Interviewer: A tryptophan on a helix marks this site on the target, a response regulatory domain-containing protein from Alphaproteobacteria.

The target sequence is: MQIGVERSKAVDQRRVFVVDDDEITRAALQFMLHDKIETHELATPEEAFAGGVDGLKPHVALLGASFLKLKGPTLIGEFAAHFPDVRILIVCDKHDWPTAVEGIKAGAQGALLKPLTLEAVRKKVDTILRRCGAPPIVQRSVRK

The starting binder, a nanobody numbered sequentially along its chain, is: EVQLVESGGGLVQAGGSLRLSCVASGISLKGHLLAWYRQPPGNERDWVATIYDGKTKYADSVKGRFTVSRDNAKNTLYLQMNSLEPEDTATYYCWDNDALIWGQGTLVTVSS

Here is the predicted structure of the unmutated complex.
Amino acid sequence: MQIGVERSKAVDQRRVFVVDDDEITRAALQFMLHDKIETHELATPEEAFAGGVDGLKPHVALLGASFLKLKGPTLIGEFAAHFPDVRILIVCDKHDWPTAVEGIKAGAQGALLKPLTLEAVRKKVDTILRRCGAPPIVQRSVRK
Amino acid sequence: EVQLVESGGGLVQAGGSLRLSCVASGISLKGHLLAWYRQPPGNERDWVATIYDGKTKYADSVKGRFTVSRDNAKNTLYLQMNSLEPEDTATYYCWDNDALIWGQGTLVTVSS
């Protein structure tokens, strides 16, 4: 039952992919999110693209800033091509904000700043999921 | 209902100054990472300045001329722009990284 077709809340089966080369950061994020939302750890973007989680697709990707430093901001486009509706948060410390800015310019939705806390991580993921789902009216800019 | 609304844009002569404001409603800006971006006509949106945790950072093209600041009591982010040049012509946007929202933009036109 991948999509929950008889459920009126199709977005209830949302998923988070944590894509970070730091095992400790991946484990921390998994721990903080696993009881709220289906969360999968992947060590590399290539693992995610290859269907490394049994062909599952994420609604949110938490992407380590190290991959942007290594591969450049075109990586954001690669995620969008593989996962057309994915929302991307870049995981970085505050000293790496310039790296996060390049990702945001390329299409990422924002950044999740270290040090990671359970409250901050859950709040940010909840915020981005509301943008993915069909939430009640949220009055943002009427013009982009 | 969460909004960011920029104001203070307009037409200014080269060498002049403008102060942009970004007022938040429906959310507090306190403690948030906030930034200004700009989109020159026909070009992509470029980063201008960031303020977070008492620290500021600037794009090289605006260092020494622009100053980002915030007033938590007024729930407002500011961009003071001095020594403006025609290359500063753009629509300026504020960004809240914690709320993941953009403002609607305010147009700044710098004439020679």

Designer: The structures are computed, so every effect on binding is a prediction rather than a measurement. Each design is compared with its parent sequence, the best so far.

Interviewer: Does L33V leave the binder's affinity intact?

Designer: No, predicted affinity drops sharply. Leu33 in CDR1 rests against the target's Trp97 and Leu113, whereas valine yields no reliable pose. It may be too short to reach them.

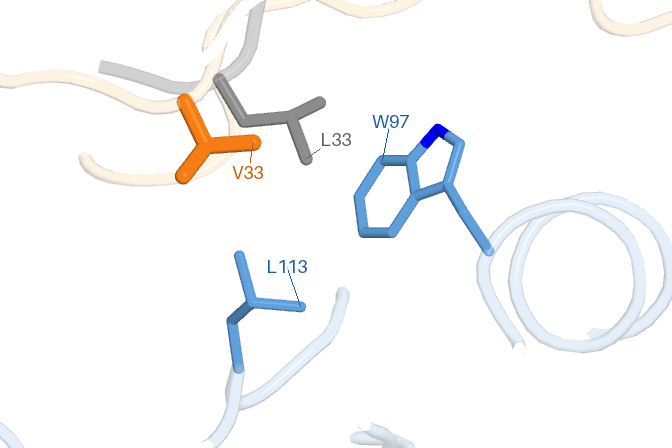
L33V beside target Trp97 and Leu113, with the old side chain gray, the new orange and target residues blue. Dashes in these pictures mark polar contacts in a single prediction; only those that persist from model to model count as bonds in the text.

Interviewer: Is N97V worse at binding than the parent sequence?

Designer: Yes, it is predicted to be far worse. Asn97 in CDR3 touches target Trp97 and hydrogen-bonds to the target's Ala111 backbone, while its own backbone bonds to target Lys124. Valine's side chain cannot hydrogen-bond, perhaps explaining why no convincing complex emerges.

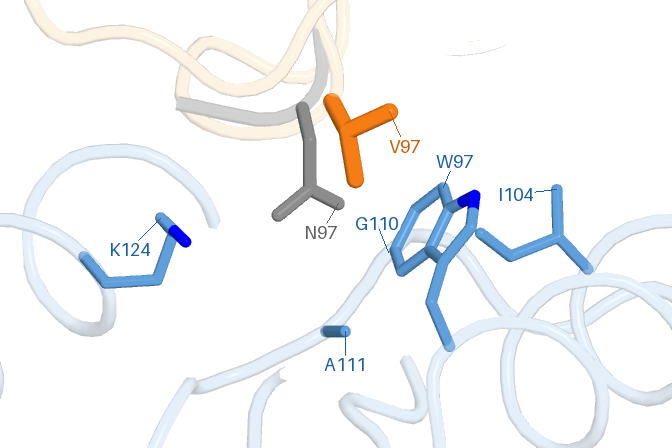
N97V laid onto the parent pose, near target Trp97, Ala111 and Lys124.

Interviewer: How does L100W affect binding strength?

Designer: Modelled strength decreases greatly. Leu100 in CDR3 nestles among the target's Leu89, Lys124, Thr127, Ile128 and Arg131. Tryptophan leaves the pose uncertain and is probably too bulky.

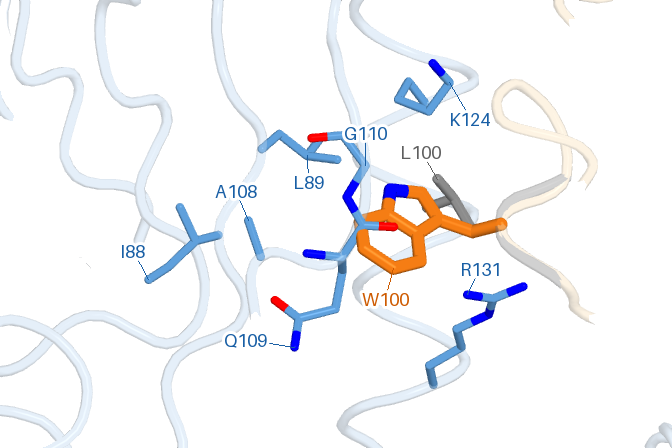
L100W laid onto the parent pose, near target Leu89, Lys124 and Arg131.

Interviewer: Does L100S preserve affinity?

Designer: No, computed affinity falls steeply, again without a dependable pose. Small, polar serine presumably cannot cover the hydrophobic surface that leucine buries.

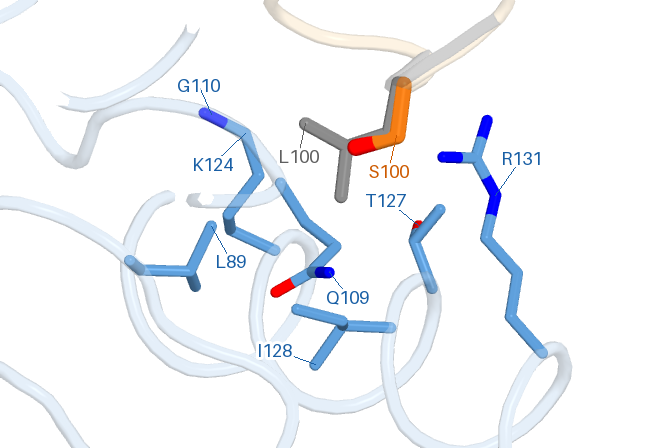
L100S laid onto the parent pose, near target Leu89, Thr127 and Ile128.

Interviewer: Is H32R a worse binder than its parent?

Designer: No, it is predicted to be far better, and becomes the parent sequence. Neither residue at this CDR1 position steadily contacts the target, but the pose shifts. The binder's Trp47, Thr50 and Tyr52 gain contacts with target Lys105, Val101 and Trp97, respectively. Binder Asp46 loses its salt bridge to target Lys105, and target Trp97 loses its hydrogen bond with binder Thr50 and its contact with binder Asn97. The benefit seems indirect, and the contacts leave its cause open.

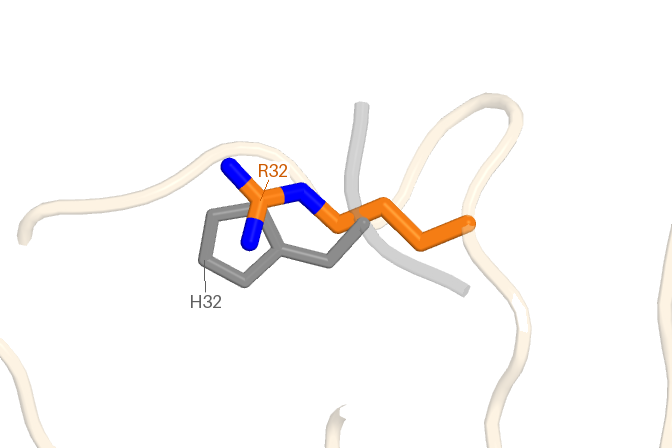
H32R, with no target residue close enough to draw.

Interviewer: With H32R carried forward, what is the impact of L33Y?

Designer: Predicted binding weakens greatly. Leucine's contacts with target Trp97 and Leu113 give way to an unsettled pose, suggesting that a rigid ring fits poorly here.

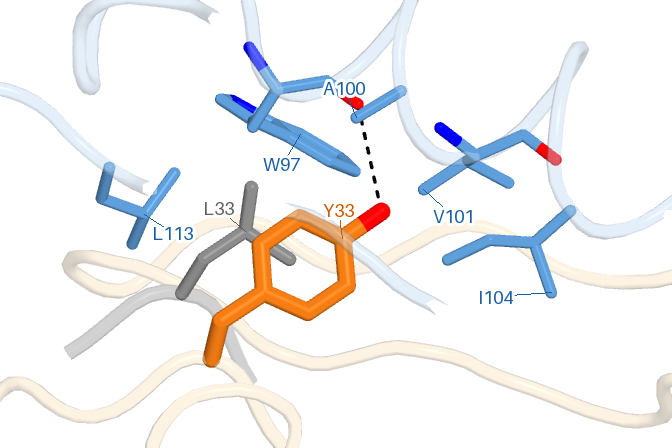
L33Y near target Trp97, Val101, Ile104 and Leu113.

Interviewer: Does affinity survive Y52Q?

Designer: No, modelled affinity drops sharply. Tyr52 in CDR2 lies against the target's Lys94, Trp97 and Leu113, while glutamine gives no trustworthy pose. Its polar amide may suit this largely nonpolar patch poorly.

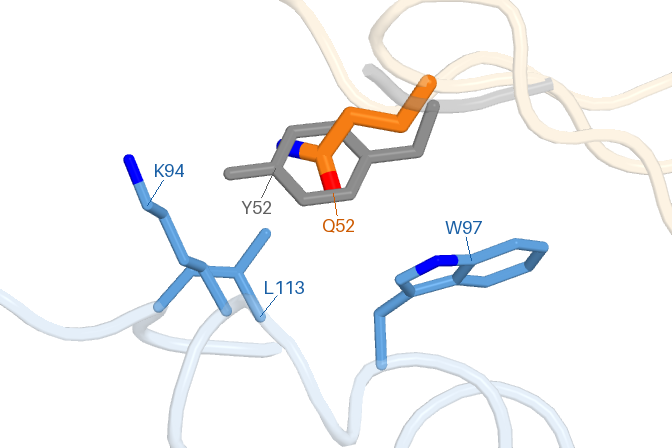
Y52Q laid onto the parent pose, beside target Lys94, Trp97 and Leu113.

Interviewer: Is Y52K worse than the parent sequence?

Designer: Yes, far worse in the prediction. Lysine still reaches target Trp97 and Leu113 but loses target Lys94, possibly because the positive charges repel.

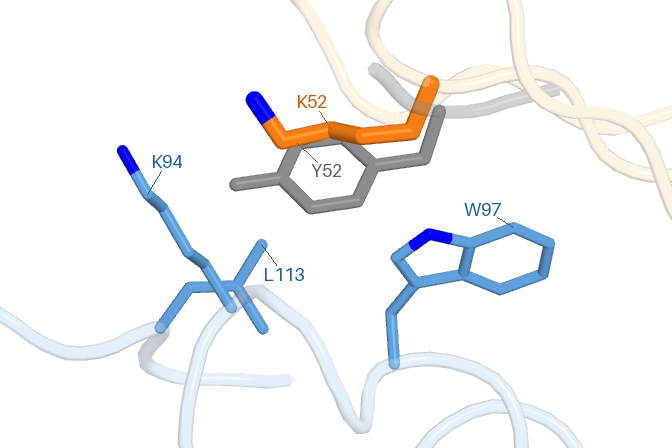
Y52K beside target Lys94, Trp97 and Leu113.

Interviewer: What does L33I do to binding strength?

Designer: Computed strength decreases greatly, and the binder cannot be placed reliably. Isoleucine matches leucine's size but branches nearer the backbone, so fitting against target Trp97 and Leu113 apparently depends on shape.

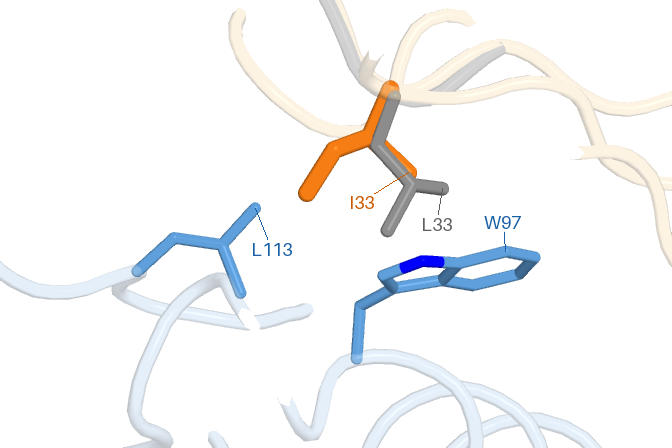
L33I laid onto the parent pose, beside target Trp97 and Leu113.

Interviewer: Does T50I leave affinity intact?

Designer: No, a large loss is predicted. Thr50 in CDR2 sits against the target's Trp97 and Val101, and isoleucine produces no clear pose. Either the extra bulk or the missing hydroxyl could be responsible.

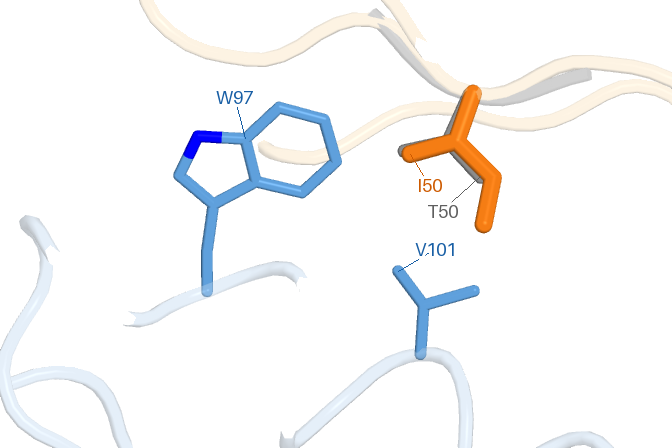
T50I laid onto the parent pose, beside target Trp97 and Val101.

Interviewer: Does the N97D+L100V design bind worse than its parent?

Designer: Yes, it is expected to be much worse. Binder Asp97 keeps the hydrogen bonds and adds a salt bridge to target Lys124 and contact with target Gly110. However, binder Val100 lacks leucine's contacts with target Leu89 and Thr127, the pose shifts, and binder Leu33 leaves target Trp97. Lost packing may outweigh the new charge pair, but neither replacement is isolated.

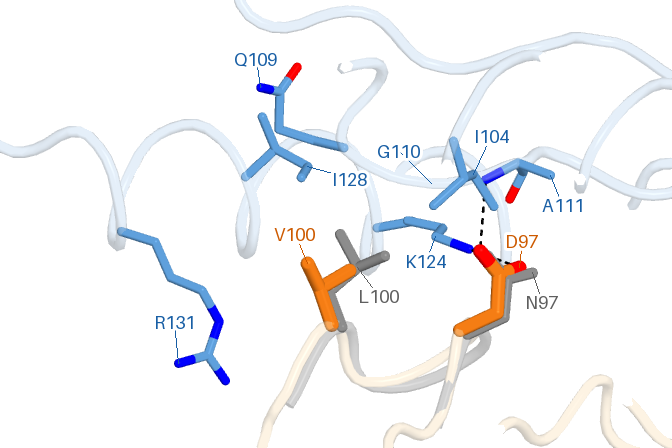
N97D+L100V near target Gly110, Ala111, Lys124 and Ile128.

Interviewer: What is the effect of K55V+D98Q?

Designer: Predicted binding strength falls substantially. Lys55 in CDR2 only grazes target Trp97, and valine makes no lasting contact. In CDR3, Asp98 and its glutamine replacement both just brush target Lys124. These marginal contacts do not explain the loss.

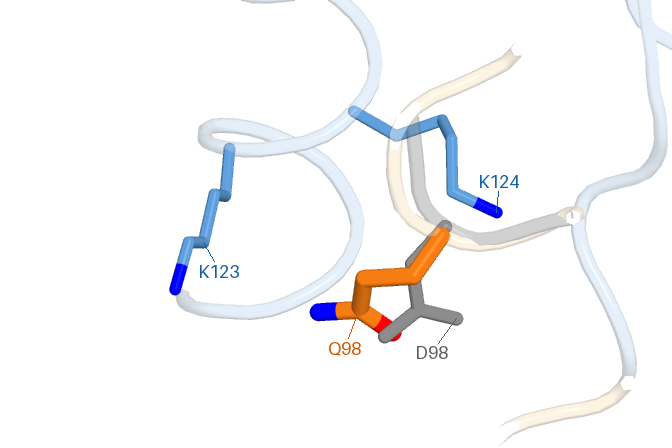
D98Q near target Lys123 and Lys124, with the old binder laid onto the new pose.

Interviewer: Does A99D leave affinity unchanged?

Designer: No, predicted affinity actually increases, making this the parent sequence. Ala99 in CDR3 hydrogen-bonds through its backbone to target Arg131, whereas aspartate forms a salt bridge with target Lys123. A negative charge plausibly suits this lysine-bearing helix.

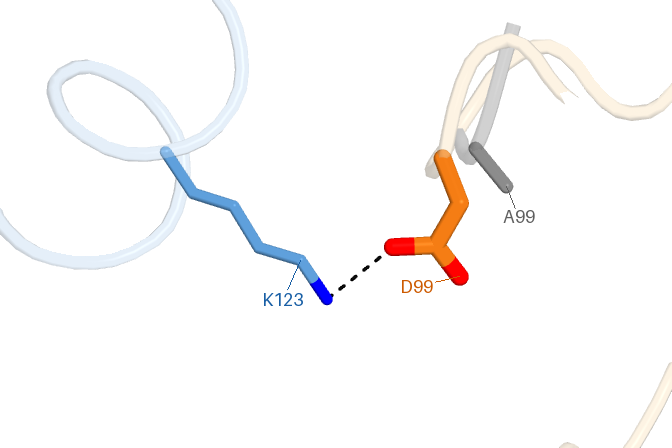
A99D beside target Lys123.

Interviewer: Is Y52G worse than this H32R+A99D parent?

Designer: No, predicted binding is about equivalent, and the parent keeps tyrosine. Glycine gives up the contacts with target Lys94 and Leu113 and scarcely meets target Trp97, so the contacts do not explain the tolerance. Perhaps removing the side chain costs less than inserting glutamine or lysine, although those designs have a different parent.

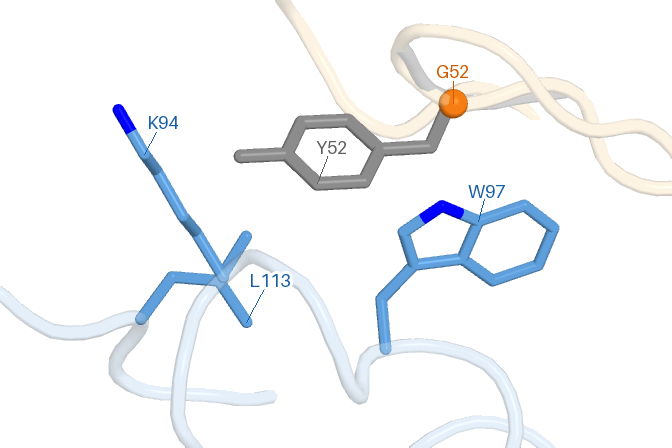
Y52G beside target Lys94, Trp97 and Leu113.

Interviewer: How does L33M+I101L affect binding strength?

Designer: Modelled strength increases, and both replacements are kept. Binder Met33 retains contact with target Leu113 but not Trp97. Ile101 in CDR3 skims target Arg131, while leucine there has no stable contact. Binder Asp53 also gains packing and a salt bridge with target Lys94. Flexible, unbranched methionine may fit where valine, isoleucine and tyrosine do not, but neither replacement can be credited alone.

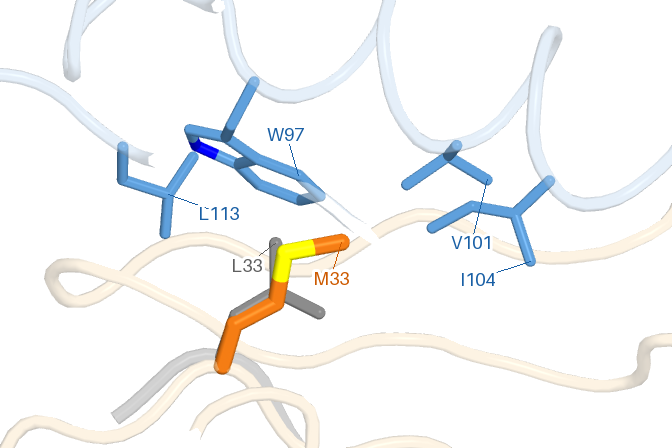
L33M near target Trp97, Val101, Ile104 and Leu113.

Interviewer: Which design is best overall?

Designer: H32R+L33M+A99D+I101L, which has a confidently modelled interface and is predicted to bind far better than the start.

Its sequence is: EVQLVESGGGLVQAGGSLRLSCVASGISLKGRMLAWYRQPPGNERDWVATIYDGKTKYADSVKGRFTVSRDNAKNTLYLQMNSLEPEDTATYYCWDNDDLLWGQGTLVTVSS

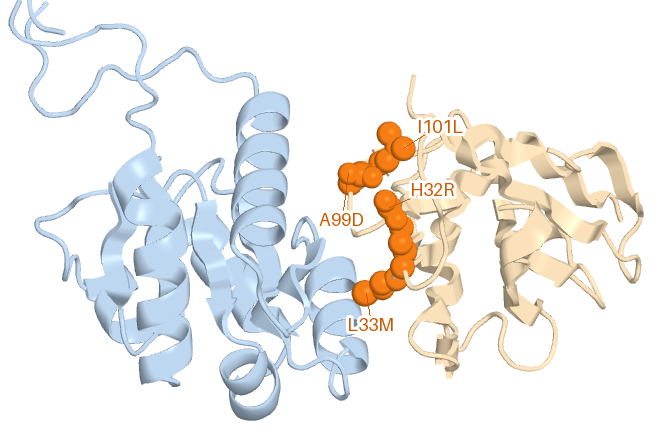
The final complex, with the target pale blue, the binder pale orange and side chains that differ from the start as orange spheres.

Interviewer: What does this target want from a binder?

Designer: In CDR3, the predictions favor a polar Asn97 bonding to the target's Ala111 backbone, an acidic Asp99 facing target Lys123, and a medium-sized hydrophobic Leu100 against target Leu89 and the neighboring helix. Around the target's Trp97, Val101 and Leu113, they favor a small Thr50 on the binder and leucine at position 33, or methionine together with I101L. Binder Arg32 is favored despite lacking steady contact.

The modelled interface also uses binder Trp47 against target Val101 and Lys105, binder Trp95 against target Ile104 and Gly110, binder Lys57 against target Trp97 and Pro98, and binder Asp53 paired with target Lys94, though no replacement probes these.

The predictions argue against valine, isoleucine or tyrosine at binder position 33, isoleucine at 50, valine at 97, and tryptophan or serine at 100, as well as the pairs N97D+L100V and K55V+D98Q. At binder position 52, they accept tyrosine or glycine and disfavor glutamine and lysine.